# Antibody Fv mutations against a putative ThiS family domain protein

The target is a putative bacterial ThiS family domain protein.

Target sequence: MTPSGGLAMNIVLSGVLQKYAQYQREHSLAAETVQEAIQLLVGRFPAMGNVLLDSAGHPRKVHRMFLNGHQISPEQVGQCVKQEDRLEILTAIAGG

Starting Fv, numbered sequentially along each chain: VH: QVQLVQSGAEVKKPGSSVKVSCKASGGTFSNDLISWVRQAPGQGLEYLGWIVITLDSTKYNEKFKGRVTITADKSTSTAYMELSSLRSEDTAVYYCARSDEIDGMPYPFAYWGQGTMVTVSS VL: DVVMTQSPLSLPVTLGQPASISCRSSQSLTLRSAIIFLYWFQQRPGQSPRRLIYKVSSRDSGVPDRFSGSGSGTDFTLKISRVEAEDVGVYYCMQSLLGSYTFGQGTKLEIK

Co-folded model of the target and the binder:
């Protein structure tokens, strides 16, 4: 269930990633940083970790991340998030 | 009630393989995560790998250098762990364990099988 | 790889007295908002392991309240406020950071 504050940020997954999250596109997570949100998502869906993260725990370069429409790099996952922030994770599907 | 029942004890020769089964019953969990651990006589617990049965997705402890293969049969709710190129130091009790789900989160090792003794001797 | 180091490895305790087991990780297991990656297990003689504590401090169902977990960062503790005879066994901490698991070496608790 939602944490008691009811305050959450959202992760939005590309179609490719949705398979690993029971085909759900949007996920509400009680997190204070991007890294924390990713860790909670991977905790909820362990198989997501294999496709989203490399062996060192960093987001794989094939995935692009946008926090409220602004692209962030894997080195910026320590960035704080607020209630209602939106993190989009887009995966390159083909060489186009 | 959640139960994990493992296959019986095995005696194997070095260089061969062993396949241990783990049948899960009771409870329905969205992630259906089964993990494998072993314990050599008088020693601690050592993680081997896990499988999410519904996705046939696995992760392995790198220490075993591809000697461990974890598979599942969704229709029988049974996971399997196969260890190849057996050595005497692989003699251990092998356990499977299943996650629970608390507020939609799977927490590992909530339910344990009874263990399967595998003895590797010439 | 995250290494988990337990101390002590052998813990003789007088019945009814407190016991304390330390677990140190080679990497921080703490997030800014929550500590969720640390677990404690008990293995009584001749039995399969049993999970006692998840999320550092949350007791599993049926675990007596004399067991408590605490800690943050790299340092974690399992405490038993008054040791009973049924508490004899080996205790393991475990981390689950990044979806992979590492156990400590175990602490053997005995009644002296």
């Amino acid at each position: 269930m939602t944490p008691s504050g009811g305050l959450a940020m959202n992760i939005v997954l590309s179609g490719v990633l949705q398979k690993y999250a029971q085909y759900q596109r949007e996920h509400s997570l009680a997190a204070e940083t991007v890294q924390e949100a990713i860790q909670l998502l991977v905790g909820r869906f362990p198989a997501m970790g294999n496709v989203l993260l490399d062996s060192a725990g960093h987001p794989r370069k094939v995935h692009r991340m946008f926090l409220n429409g602004h692209q962030i790099s894997p080195e910026q996952v320590g960035q704080c998030v607020k209630q209602e922030d939106r993190l989009e994770i887009l995966t390159a599907i083909a060489g186009g | 009630q959640v139960q994990l029942v493992q296959s019986g004890a095995e005696v194997k020769k070095p260089g061969s393989s062993v396949k241990v089964s783990c049948k899960a019953s009771g409870g329905t969990f969205s992630n259906d995560l089964i993990s494998w651990v072993r314990q050599a006589p008088g020693q601690g617990l050592e993680y081997l790998g896990w499988i999410v049965i519904t996705l046939d997705s696995t992760k392995y402890n790198e220490k075993f250098k591809g000697r461990v293969t974890i598979t599942a049969d969704k229709s029988t709710s049974t996971a399997y762990m196969e260890l190849s190129s057996l050595r005497s130091e692989d003699t251990a009790v092998y356990y499977c364990a299943r996650s629970d789900e608390i507020d939609g989160m799977p927490y590992p090792f909530a339910y344990w099988g009874q263990g399967t003794m595998v003895t590797v001797s010439s | 790889d995250v290494v988990m180091t337990q101390s002590p490895l052998s813990l003789p305790v007088t019945l009814g007295q407190p016991a304390s087991i330390s677990c140190r990780s080679s990497q921080s297991l703490t997030l800014r908002s929550a500590i969720i990656f640390l677990y404690w297990f008990q293995q009584r003689p001749g039995q399969s392991p049993r999970r006692l504590i998840y999320k550092v401090s949350s007791r599993d169902s049926g675990v007596p309240d004399r067991f408590s977990g605490s800690g943050s960062g790299t340092d974690f503790t399992l405490k038993i406020s008054r040791v009973e005879a049924e508490d004899v066994g080996v205790y393991y901490c475990m981390q689950s950071l990044l979806g992979s698991y590492t156990f400590g070496q175990g602490t053997k608790l005995e009644i002296k």

Every structure and binding outcome here is computed, and none is measured.

## Light p.Ser100Arg

Light p.Ser100Arg, in CDR-L3, is predicted to make the Fv a stronger binder than the starting design. The serine has no steady contact with the target, whereas the arginine hydrogen-bonds to the backbone of target Ser55, probably because its long side chain brings a donor within reach. Heavy Lys59 also gains a hydrogen bond to target Asn50. The mutation is carried forward.

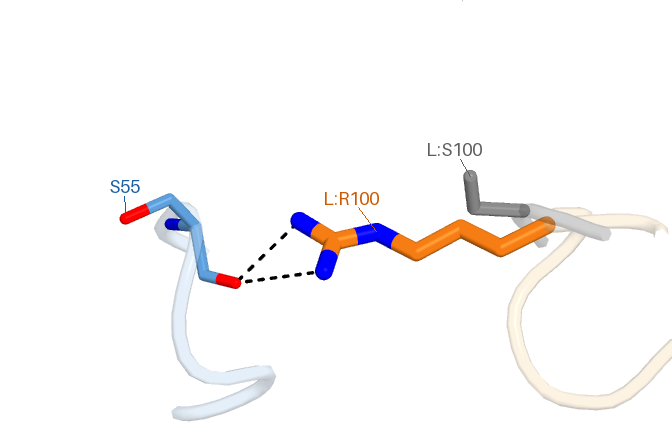
Light p.Ser100Arg beside target Ser55, with the old side chain in gray, the new one in orange and the target in blue. Only one of the repeated predictions is pictured each time, with dashes for its possible hydrogen bonds; the description keeps to bonds found in a majority of the models.

## Heavy p.Thr58Leu

Think of heavy p.Thr58Leu, in CDR-H2, as neutral for predicted binding. Threonine and leucine both hydrogen-bond to target Asn50 through their backbone, which may be why the side chain matters little. Heavy Leu33 picks up a contact with target Pro46 without evident benefit. The best design so far keeps threonine.

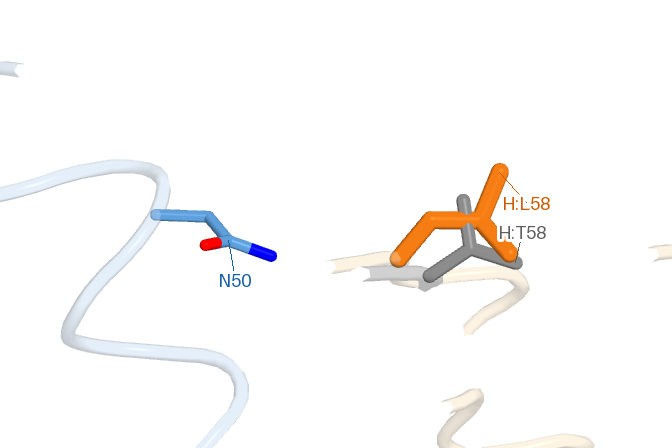
Heavy p.Thr58Leu with target Asn50.

## Light p.Ser33Tyr

With light p.Ser33Tyr, in CDR-L1, modelled binding is far worse than in the best design so far. The serine's hydrogen bond to the backbone of target Ala30 disappears and the pose shifts, placing the tyrosine against target Ile38, Leu53, Gly57, His58, Pro59 and Val77. The ring may be too large for the original arrangement, and its new contacts do not compensate. The mutation is dropped.

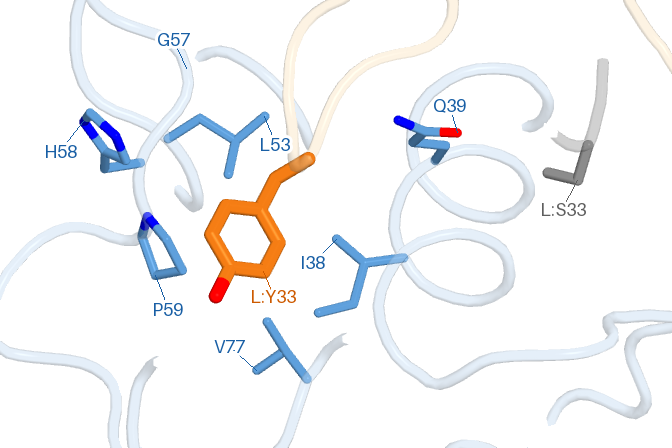
Light p.Ser33Tyr with target Ile38, Gln39, Leu53, Gly57, His58, Pro59 and Val77, the old binder overlaid on the new pose.

## Light p.Ser33Val

Given light p.Ser33Val, the mutant is expected to bind more strongly than the best design so far. Valine also gives up the hydrogen bond to target Ala30, and it only grazes target Glu36 and Gln39. Its compact side chain is presumably easier to accommodate than tyrosine, but the contacts do not explain its advantage over serine. Valine is carried forward.

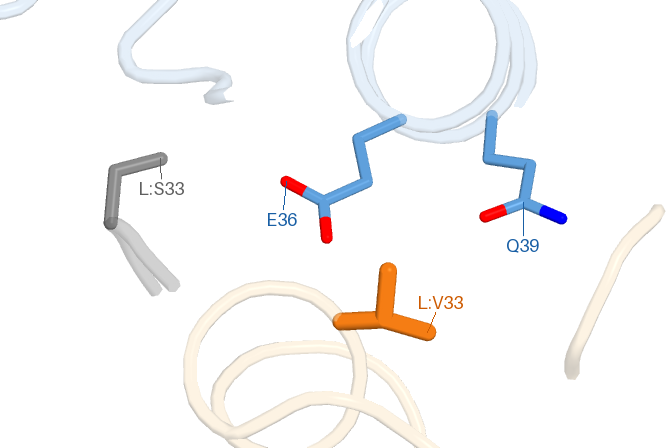
Light p.Ser33Val with target Glu36 and Gln39, the old binder overlaid on the new pose.

## Light p.Arg32Leu

Light p.Arg32Leu, in CDR-L1, is predicted to weaken binding relative to the best design so far. The arginine lies against target Leu7, Ala30 and Glu32, hydrogen-bonding to the Ala30 backbone and forming a salt bridge with Glu32. Leucine's side chain can make neither bond, a likely reason for the loss, and merely brushes target Glu36. Light Leu97 also loses contact with target Gln39. Arginine stays.

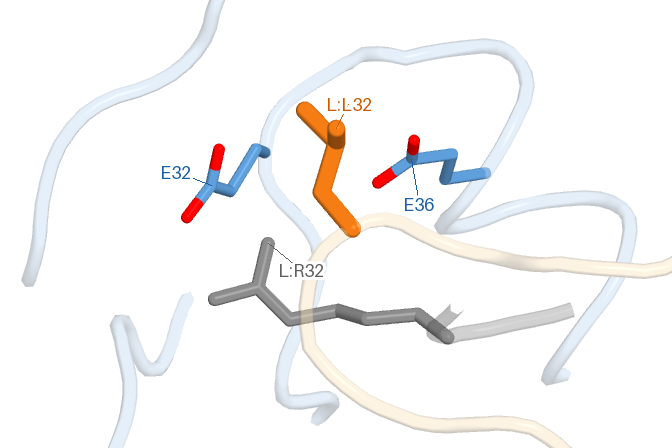
Light p.Arg32Leu with target Glu32 and Glu36, the old binder overlaid on the new pose.

## Light p.Phe37Gln

Light p.Phe37Gln, also in CDR-L1, amounts to a large downgrade in predicted binding. The phenylalanine rests on target Gly43, where the absence of a side chain lets a flat ring approach the helix closely. The flexible, polar glutamine finds no lasting contact. Heavy Ser30 loses its hydrogen bond to target Gln22 and heavy Ser57 leaves target Ala47, suggesting that the ring helps seat both chains. Phenylalanine is retained.

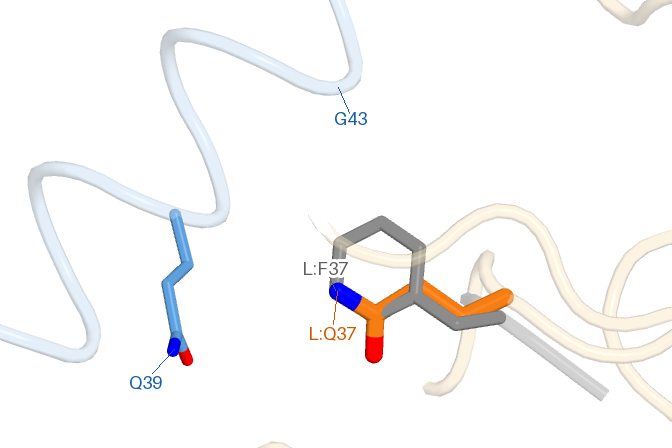
Light p.Phe37Gln with target Gln39 and Gly43.

## Light p.Arg100His

The light p.Arg100His mutant binds worse in the model than the best design so far. The arginine's hydrogen bond to the backbone of target Ser55 is lost, and histidine makes no stable contact in its place. Like the original serine, it is probably too short to span the gap. Light Leu97 again separates from target Gln39. Arginine stays.

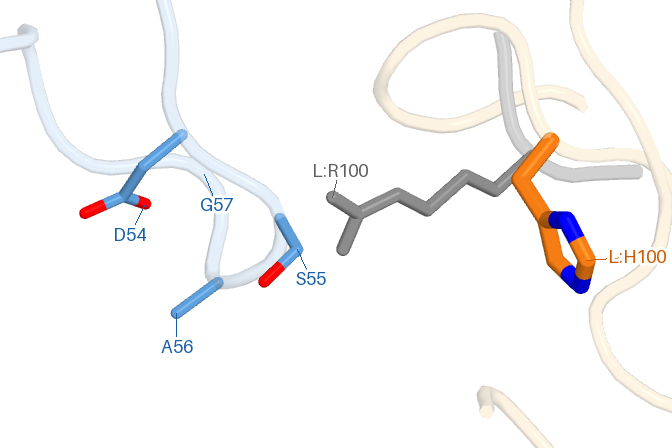
Light p.Arg100His with target Asp54, Ser55, Ala56 and Gly57.

## Heavy p.Ser57Phe

Given heavy p.Ser57Phe, in CDR-H2, binding is expected to fall far short of the best design so far. The serine touches target Ala47 and hydrogen-bonds to target Asn50. Phenylalanine contacts both, plus target Tyr20 and Val51, but loses the bond, and the pose shifts.

Heavy Leu33, heavy Lys59 and light Arg32 gain contacts, while heavy Ser30 and Thr58 lose their hydrogen bonds to target Gln22 and Asn50, and light Leu97 leaves target Gln39. Extra packing seems a poor exchange for this polar network, and the mutation is dropped.

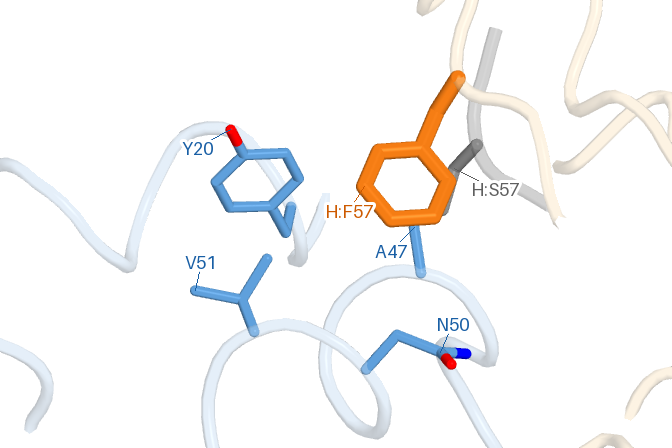
Heavy p.Ser57Phe with target Tyr20, Ala47, Asn50 and Val51.

## Heavy p.Lys59Val

Heavy p.Lys59Val, in CDR-H2, is predicted to leave the Fv a far weaker binder than the best design so far. Lysine hydrogen-bonds to target Asn50, whereas valine only rests against it. Heavy Ser57 and Thr58 lose their bonds to that asparagine too, and the serine leaves target Ala47, so these interactions appear to depend on one another. New contacts from heavy Asn31, Leu33 and Trp50 do not make up the difference. Lysine stays.

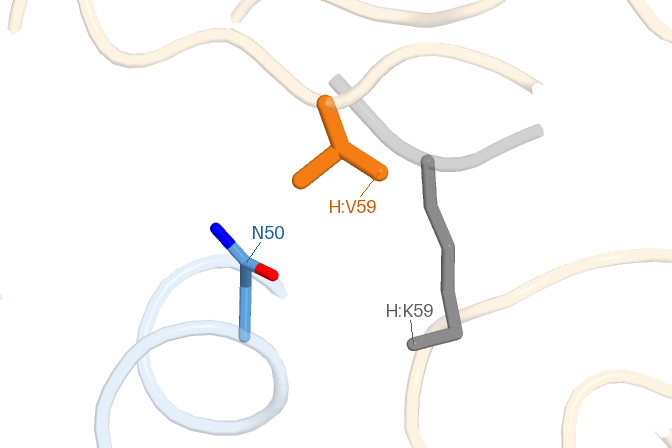
Heavy p.Lys59Val with target Asn50.

## Heavy p.Ser57Gln, heavy p.Met105Phe and light p.Leu97Tyr

Think of heavy p.Ser57Gln, heavy p.Met105Phe and light p.Leu97Tyr together as a large downgrade in computed binding. Heavy Gln57 keeps the serine's contact with target Ala47 and its bond to Asn50, and also reaches target Tyr20. Heavy Phe105, in CDR-H3, covers target Gly43 and Arg44 as methionine does. Light Tyr97, in CDR-L3, adds a hydrogen bond to the existing contact with target Gln39, and light Leu98 meets target Gly57.

These contacts do not explain the loss, and no single mutation can be blamed. None is carried forward.

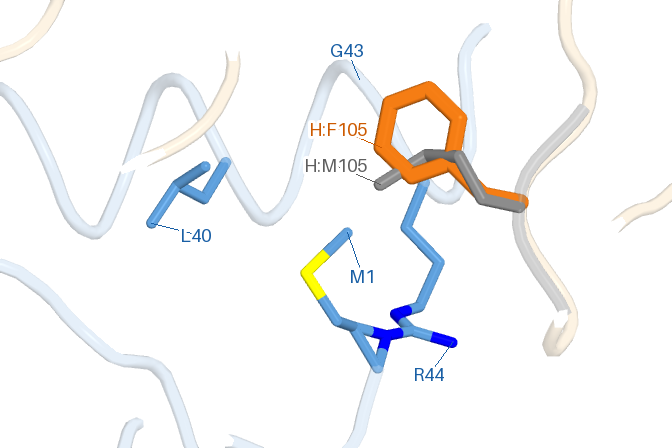
Heavy p.Met105Phe with target Met1, Leu40, Gly43 and Arg44.

## Light p.Arg32Asn

With light p.Arg32Asn, modelled binding is worse than in the best design so far. Asparagine still touches target Glu32 and makes a backbone hydrogen bond to target Glu36, but the salt bridge and the bond to target Ala30 are gone. Light Ile35 gains target Leu40 as light Leu97 loses target Gln39. Since both a polar and a nonpolar replacement fall short, arginine's charge or reach probably matters, and it is retained.

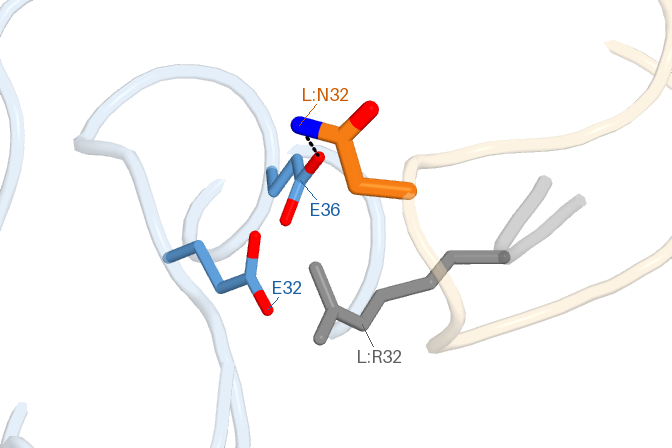
Light p.Arg32Asn with target Glu32 and Glu36, the old binder overlaid on the new pose.

## Heavy p.Asn31Gln

Given heavy p.Asn31Gln, in CDR-H1, the mutant is expected to surpass the best design so far in binding. Asparagine only skims target Gln22 and Arg44. Glutamine hydrogen-bonds to the backbone of target Arg44 and lies against target Phe45, so one extra methylene seems to bring the same amide into range. Heavy Leu55 also gains contact with target Ala47. The mutation is carried forward.

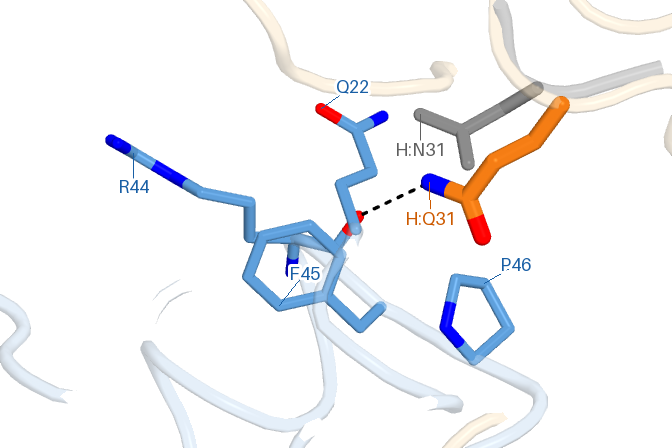
Heavy p.Asn31Gln with target Gln22, Arg44, Phe45 and Pro46.

## Heavy p.Met105Tyr

Heavy p.Met105Tyr is predicted to leave binding about level with the best design so far. Tyrosine sits against target Gly43 and Arg44 just as methionine does, suggesting that this end of the target helix has room for a ring but gains little from it. Methionine stays in the best design so far.

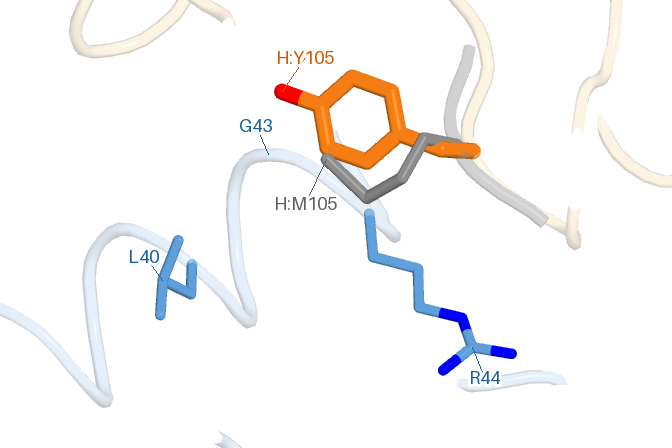
Heavy p.Met105Tyr with target Leu40, Gly43 and Arg44.

## Heavy p.Met105Tyr, heavy p.Pro106Val and light p.Val33Ser

Together, heavy p.Met105Tyr, heavy p.Pro106Val and light p.Val33Ser are an upgrade in predicted binding. Heavy Tyr105 now reaches target Leu40 as well as Gly43 and Arg44. Next to it in CDR-H3, the proline contacts target Arg44 and Pro46. Valine keeps the latter contact and forms a backbone-to-backbone hydrogen bond with target Gly43, plausibly through the amide hydrogen that proline lacks.

Light Val33 has no persistent contact, while the restored serine touches target Ala30 and makes a backbone hydrogen bond to target Glu36. Heavy Leu33, light Leu31 and light Leu98 gain target Pro46, Leu40 and Val42, respectively, and heavy Leu55 loses target Ala47. The tyrosine is neutral alone, but the contributions within this combination cannot be separated. All three are carried forward.

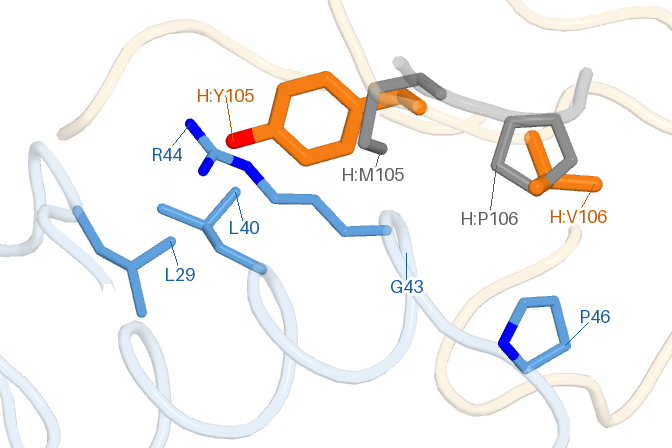
Heavy p.Met105Tyr and p.Pro106Val with target Leu29, Leu40, Gly43, Arg44 and Pro46.

## Heavy p.Ser57Gly

The heavy p.Ser57Gly mutant is computed to bind worse than the best design so far. Glycine loses the serine's hydrogen bond to target Asn50 and makes only faint contact with that residue and target Ala47, which probably contributes to the decline. Heavy Leu55 trades target Lys19 for Ala47 and light Ser33 bonds to the backbone of target Ala30, while light Phe37 and Leu98 lose target Gly43 and Val42. Serine stays.

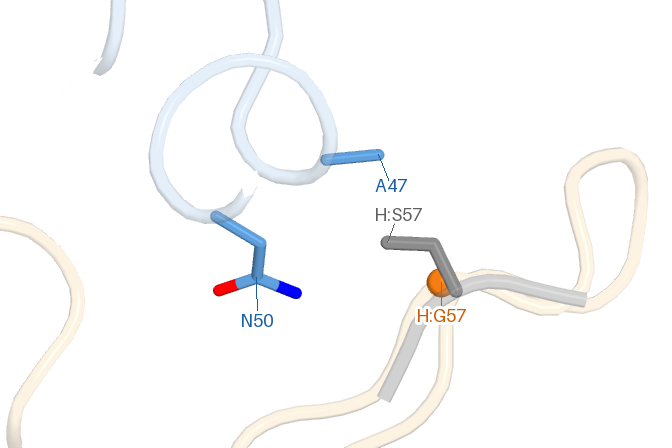
Heavy p.Ser57Gly with target Ala47 and Asn50.

## The final design and what the target favors

The best design overall carries heavy p.Asn31Gln, heavy p.Met105Tyr, heavy p.Pro106Val and light p.Ser100Arg, with light position 33 back at its original serine. It is predicted to bind far better than the starting Fv, and its interface is modelled with confidence.

Final sequence: VH: QVQLVQSGAEVKKPGSSVKVSCKASGGTFSQDLISWVRQAPGQGLEYLGWIVITLDSTKYNEKFKGRVTITADKSTSTAYMELSSLRSEDTAVYYCARSDEIDGYVYPFAYWGQGTMVTVSS VL: DVVMTQSPLSLPVTLGQPASISCRSSQSLTLRSAIIFLYWFQQRPGQSPRRLIYKVSSRDSGVPDRFSGSGSGTDFTLKISRVEAEDVGVYYCMQSLLGRYTFGQGTKLEIK

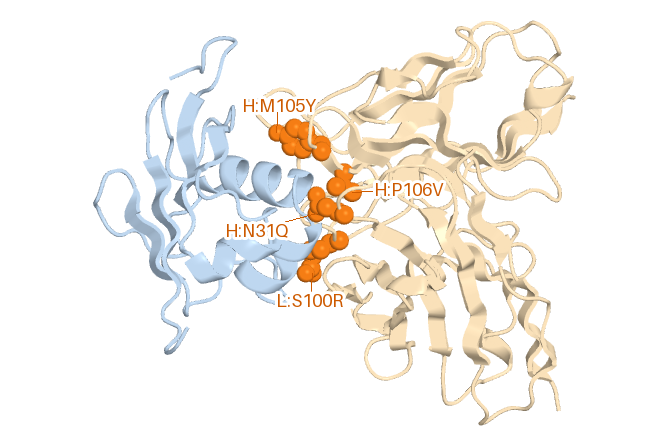
The final complex, with the target in pale blue, the binder in pale orange and side chains that differ from the start as orange spheres.

On the light chain, the predictions favor arginine at position 32 to pair with target Glu32, and at position 100 to reach the backbone of target Ser55. They also favor the aromatic light Phe37 over target Leu40 and Gly43, with light Leu31, Ile35, Leu97 and Leu98 lining the same helix.

On the heavy chain, they favor glutamine at position 31 to reach the backbone of target Arg44, and a small hydrogen-bonding serine at position 57 beside target Asn50. Heavy Lys59 is worth keeping, although it has no steady contact in the final model. Heavy position 58 bonds through its backbone and tolerates leucine. Heavy Tyr105 and Val106 cover target Gly43 and its neighbors, and are favored as a set with light Ser33.

The predictions argue against bulky rings at light position 33 or heavy position 57, both of which shift the pose, and against glycine at heavy position 57. They also disfavor shortening either light arginine, replacing light Phe37 with glutamine, or exchanging hydrogen bonds to target Asn50 for hydrophobic contact.